Biochemist: The target is an Rx N-terminal domain-containing protein from Poaceae: MDQGMELRGCVCRIKSSALELLSMEEDLVTDLDDDLCDLVRRDLQLKATFLYIDLSRVIAHNECEERREEITLLANDFFYFMDELGDAVASRSVSVVKVCYGNTARALRKVVAAIAPAAAA

The starting minibinder is: MDWEAEIKERFYSALIGLLKELRKMADKNGDDEFYDVLEEAIEVLEGGGSAESLKEVIKAIKRYMRKNDDFPKPLRSVLVALEARLHEVE

Predicted starting complex, target first:
């Protein structure tokens, strides 16, 4: 019961962070000066670290080895695209940011779908 | 086995990094109140972050946000991170 509550907390935070990230496209394509760009990149880095921590816990507590491997692959794909997104923001190219954001968003949705319980208790 | 400790260090580094960028912005804007709040937050985190110190920093950030409707949006990420740290320390 207590482990289930902590795991639900991790899943809840992942979903909340995902909703925030999925709403951020306009913040990332706005014409930013150097200071705002650095701030946005640091914010993305912190959000990624949050997700890494909570995803690691969700993966570690999954009893099914195949599910652990699946979620791990999806999470690694997401973090790869998060790195690419950070670089794209630094480039200040709207078209590159939009492509990278789309890839990141798509990968994030797969992660969220994979961590949803198939059957709630 | 040290993965949890390493992940927590990455968390602190990211949070302190964001706080330092916000402090730089406060300095450039001449916002002494914001600068002082951010300085205290950085100092608390670098000093280990007792529950009492974290509570006081969280209160100061919330007060700043109530007084300043135009606060930088990443300050919300800071608040979430500090509350997560407080939860772990308590």

Structural biologist: All structures and binding outcomes here are computed, not measured.

Biochemist: Which direction does predicted binding move with F11Y and A81E in the binder?

Structural biologist: Sharply downward. F11 lies against target T49, F50 and I53, and A81 against L46 and F50. Adding a hydroxyl and a charge probably suits that largely nonpolar patch poorly, but the variant has no reliable placement, and neither swap is isolated.

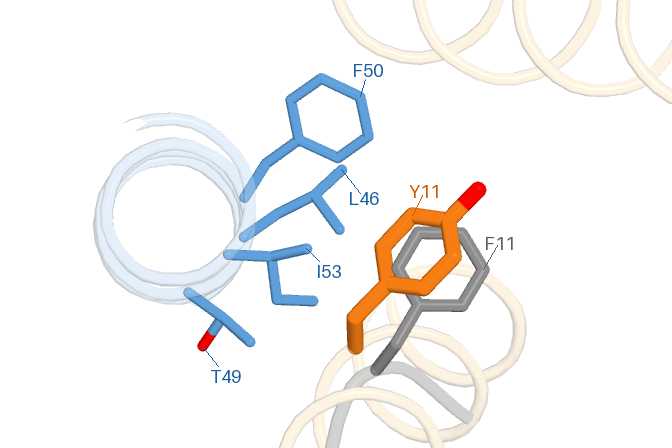
F11Y near target L46, T49, F50 and I53, with the old side chain gray, the new orange and target residues blue. Each close-up shows one of several predicted models, with close polar atoms joined by dashes; some don't hold up in repeat predictions, and the text doesn't count them.

Biochemist: Are L15Y and K28R tolerated without loss of predicted affinity?

Structural biologist: No, much is lost. L15 touches target L46, and K28 forms a salt bridge with target D35. Arginine keeps the charge, so tyrosine seems the likelier culprit, though the new complex is too uncertain to tell.

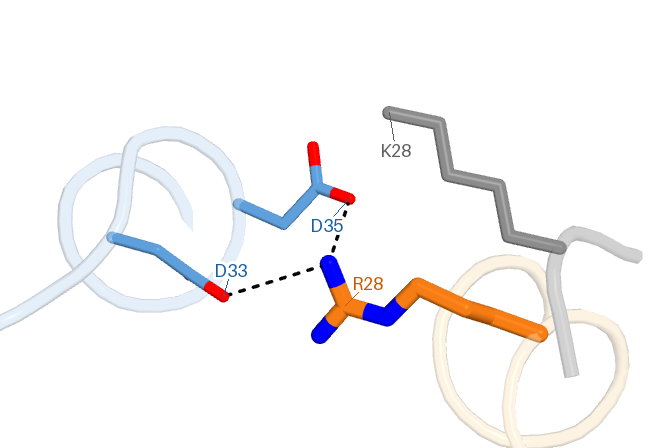
K28R with target D33 and D35.

Biochemist: Up, down or flat: predicted binding after L15Y alone?

Structural biologist: Far down, with no dependable docking. This swap suffices to do the damage, perhaps because a polar-tipped ring cannot fit where leucine meets target L46.

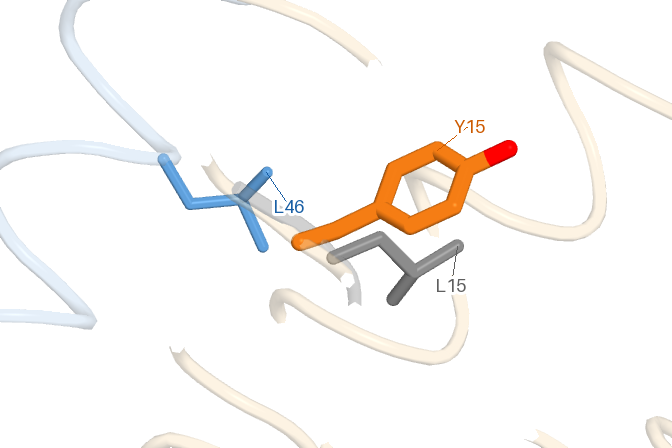
L15Y beside target L46.

Biochemist: Where does modelled binding go with K73S and A81F?

Structural biologist: Downward. Serine cannot keep K73's salt bridge to target D27, and phenylalanine may crowd target L46 and F50. Without a trustworthy structure, either could be responsible.

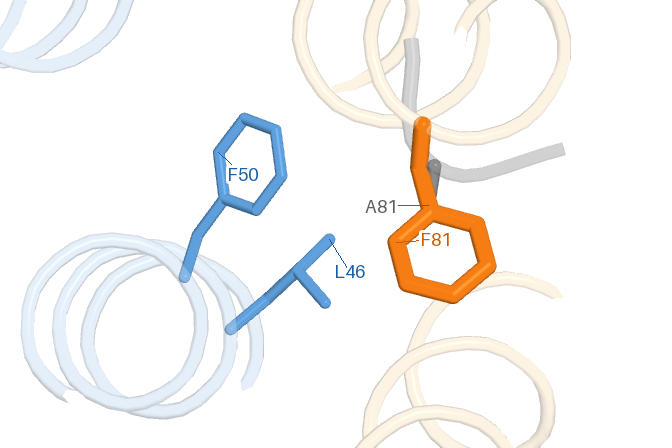
A81F with target L46 and F50.

Biochemist: Is R10I tolerated in the predictions?

Structural biologist: Yes, with affinity about unchanged. R10 only grazes target T49, and isoleucine makes no consistent contact, although binder W3 now meets target S56. The arginine seems dispensable, but the starting sequence remains the working design.

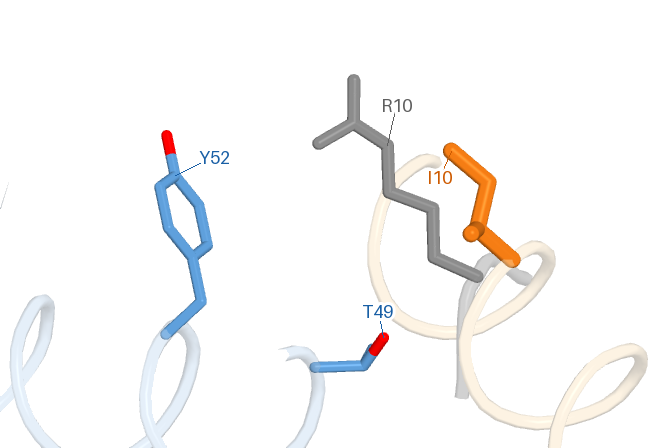
R10I near target T49 and Y52.

Biochemist: Up, down or flat for computed binding after L22E and A81L?

Structural biologist: Far down, and the binder's placement is unresolved. L22 rests against target L39, in a region whose aspartates could repel glutamate. Leucine also adds bulk where A81 meets target L46 and F50.

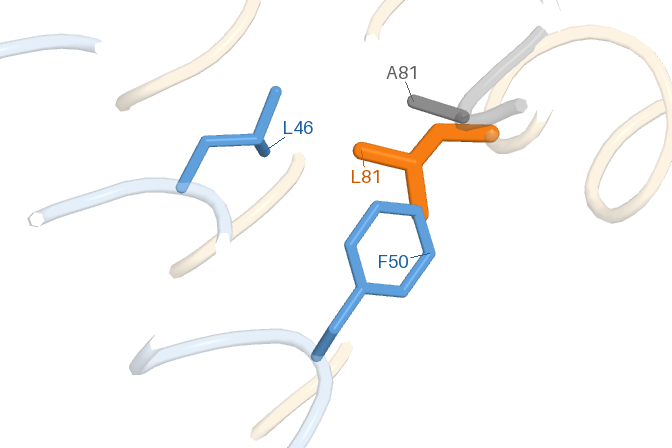
A81L with target L46 and F50, the variant laid onto the earlier pose.

Biochemist: Which way do R10Y and K73N move predicted binding?

Structural biologist: Downward, with no reliable complex to inspect. R10 has little contact to lose, whereas neutral asparagine gives up K73's charge pairing with target D27. That is a plausible cause, though the tyrosine may contribute.

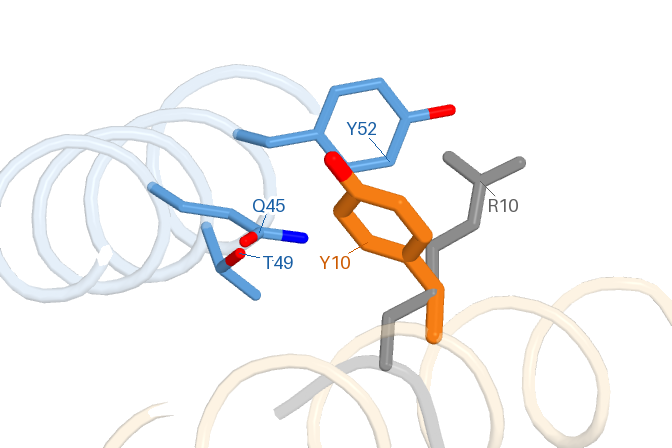
R10Y near target Q45, T49 and Y52.

Biochemist: Does predicted affinity survive A14G with L15Y?

Structural biologist: No, it falls steeply and the docking becomes uncertain. Both original residues touch target L46. Glycine removes a methyl group and can loosen a helix, but L15Y already does comparable harm alone.

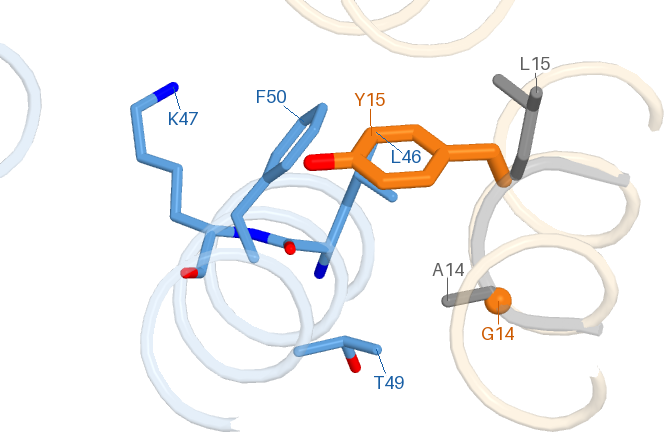
A14G and L15Y near target L46, K47, T49 and F50, the variant laid onto the earlier pose.

Biochemist: Up, down or flat in the model after L18I and K24A?

Structural biologist: Down. Isoleucine keeps L18's contacts with target R42 and D43 and adds L46. Alanine loses K24's faint contact with target D35 and D38, while binder F11 loses target I53. Removing a positive charge near aspartates could matter, as could isoleucine's branching.

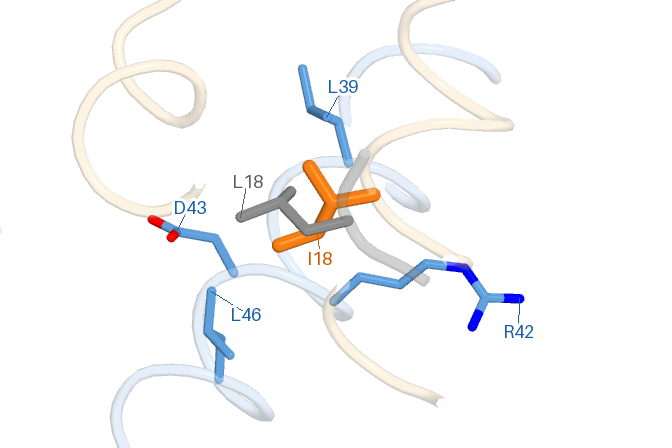
L18I with target L39, R42, D43 and L46.

Biochemist: Which direction does predicted binding take with S77D and A84M?

Structural biologist: Sharply upward, so both enter the working design. S77 hydrogen-bonds to target D43 and K47; aspartate forms a salt bridge with K47 and touches F50, though it sits near the target's negative E20 and D43. Methionine makes real contact with target F50, which A84 only brushes. Either could drive the gain, which comes despite binder E88 losing its salt bridge to target R57.

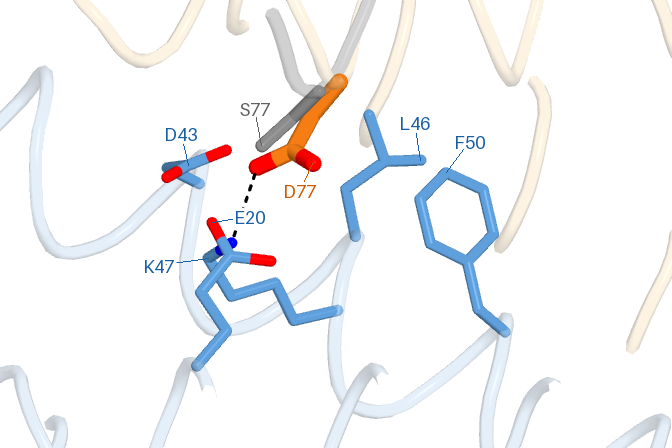
S77D among target E20, D43, L46, K47 and F50.

Biochemist: Are I7L and D77Y tolerated without a predicted loss?

Structural biologist: No, the loss is large, and no clear binding arrangement emerges. Leucine reshapes the side chain touching target Y52. Tyrosine gives up the salt bridge to target K47 and may be too big there.

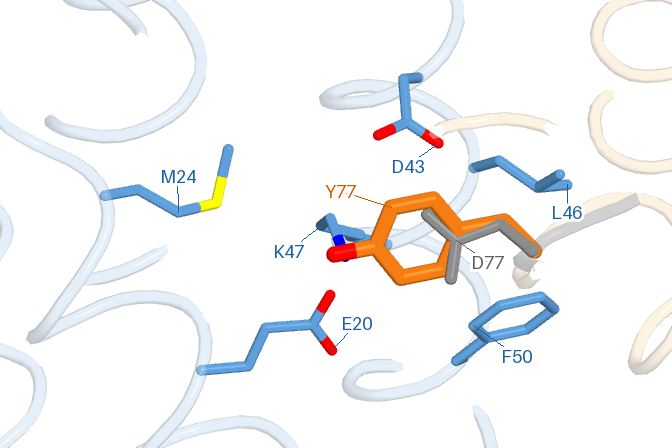
D77Y near target E20, D43, K47 and F50, the variant laid onto the earlier pose.

Biochemist: Up, down or flat: expected binding after R10L and K28H?

Structural biologist: Up, and both are carried forward. Leucine only skims target T49, while histidine trades K28's salt bridge with target D35 for a hydrogen bond. Elsewhere, binder F11 regains target I53, and binder V80 and M84 reach target R13, although A81 loses target F50. A subtle reseating may explain the gain, but neither swap can claim it alone.

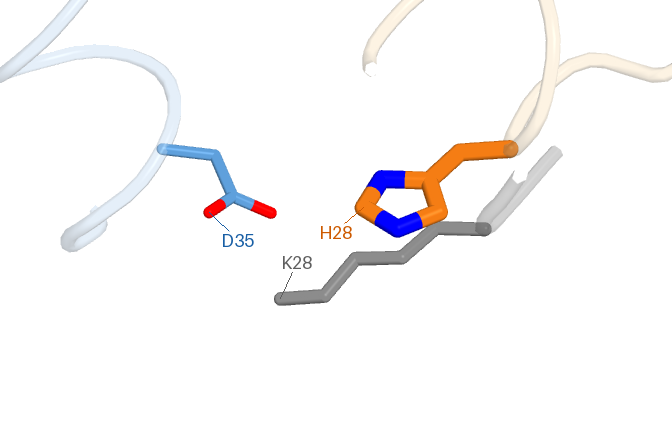
K28H beside target D35.

Biochemist: Where does predicted binding move with D77T?

Structural biologist: Upward, and threonine joins the working design. Aspartate pairs with target K47 but sits close to the like charges of E20 and D43. Threonine hydrogen-bonds to target D43 and K47 and nestles against L46 and F50. A neutral hydroxyl plus a methyl group appears to suit this border between charged and nonpolar surface.

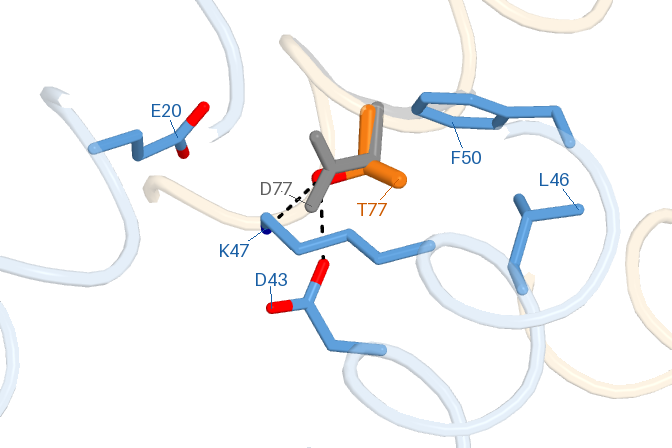
D77T among target E20, D43, L46, K47 and F50.

Biochemist: Does modelled affinity hold with F11L and T77D?

Structural biologist: No, it drops heavily, and the binder docks differently. F11 spans target L46, T49, F50 and I53; leucine keeps only L46. Aspartate loses threonine's hydrogen bonds and lands beside target D27, another negative charge. The previous round already favors threonine, and losing the ring probably adds to the cost.

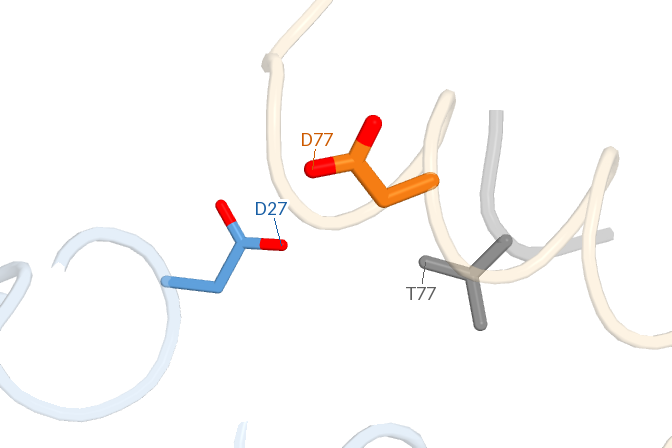
T77D near target D27, the old binder laid onto the new pose.

Biochemist: Up, down or flat for predicted binding after I7E and K73P?

Structural biologist: Down. Glutamate keeps I7's contacts with target Y52 and I53 but loses T49, and puts charge against nonpolar surface. Proline gives up the salt bridge to target D27 and merely grazes E20. Binder F11 also loses target L46. Both swaps could contribute.

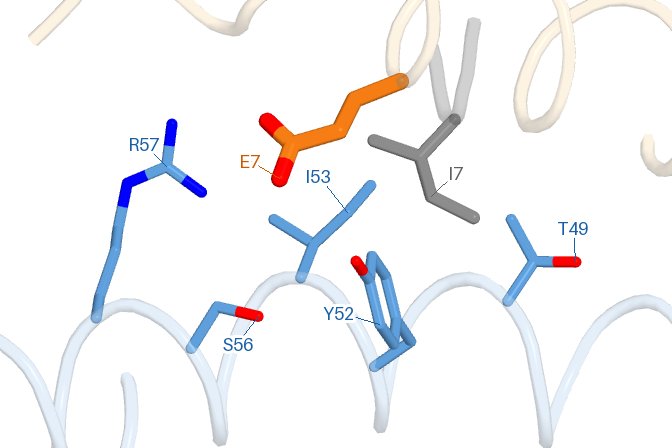
I7E near target T49, Y52, I53, S56 and R57.

Biochemist: Which way does computed binding go with R76Y and V80A?

Structural biologist: Sharply downward. Neither arginine nor tyrosine at binder position 76 holds a consistent target contact. Alanine keeps V80's contact with target F50 but loses R13, as does binder M84. Thinner packing is a reasonable guess, though the tyrosine could act indirectly.

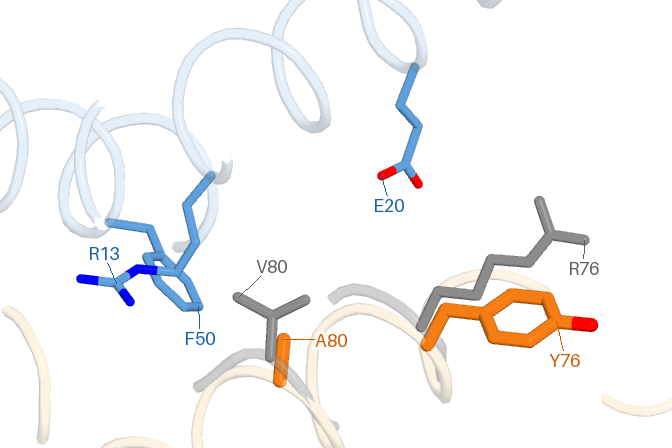
V80A and R76Y near target R13, E20 and F50.

Biochemist: Is A81F by itself tolerated, going by predicted affinity?

Structural biologist: No, affinity plunges, and the binder has no dependable placement. A81 sits against target L46, apparently with no room for a ring. That fits the earlier losses in variants carrying glutamate, leucine or phenylalanine there.

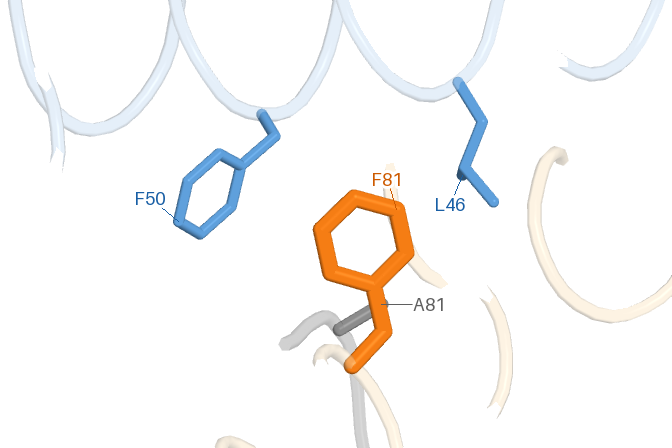
A81F with target L46 and F50.

Biochemist: Up, down or flat: modelled binding after A14P and L22F?

Structural biologist: Far down. Proline keeps A14's contact with target L46 and adds Q45, and phenylalanine, like L22, touches target L39. New contacts appear elsewhere, but binder I7, F11 and L18 lose target T49, L46 and D43, respectively. Proline may distort the first helix, or the larger ring may shift it.

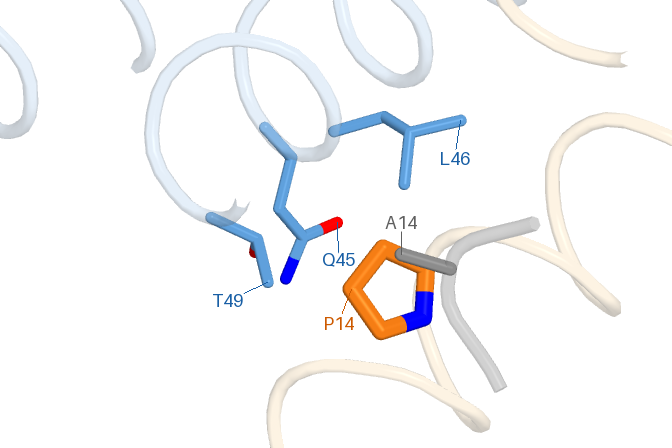
A14P near target Q45, L46 and T49.

Biochemist: Which design comes out best overall?

Structural biologist: The one carrying R10L, K28H, S77T and A84M. It is predicted to bind far better than the start, with a confidently modelled interface: MDWEAEIKELFYSALIGLLKELRKMADHNGDDEFYDVLEEAIEVLEGGGSAESLKEVIKAIKRYMRKNDDFPKPLRTVLVALEMRLHEVE

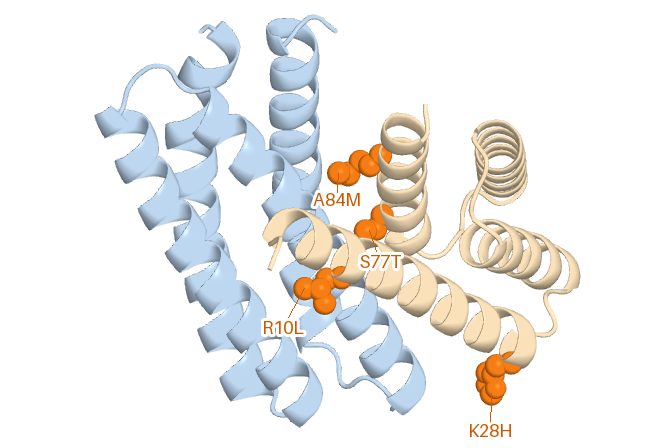
The final complex, target pale blue and binder pale orange, with side chains that differ from the start as orange spheres.

Biochemist: So what does this target want from a binder?

Structural biologist: The predictions favor nonpolar side chains from the binder's first and fourth helices covering the target's helical face. Binder I7 and aromatic F11 cover the patch around target T49, F50 and I53. Small A14 and A81 join L15 and L18 around target L46, L22 and M25 meet target L39, and V80 and M84 reach target R13 and F50.

Around that core, they favor a small, neutral hydrogen-bonding threonine at binder position 77, facing target D43 and K47. Binder K73 and E88 supply opposite charges to target D27 and R57.

The clearest things to avoid, by these predictions, are rings at binder positions 15 and 81, and aspartate in place of T77. Variants that put charge into the nonpolar core, shrink F11 or V80, remove K73 or put proline at 14 also fare worse, though that evidence comes only from paired swaps.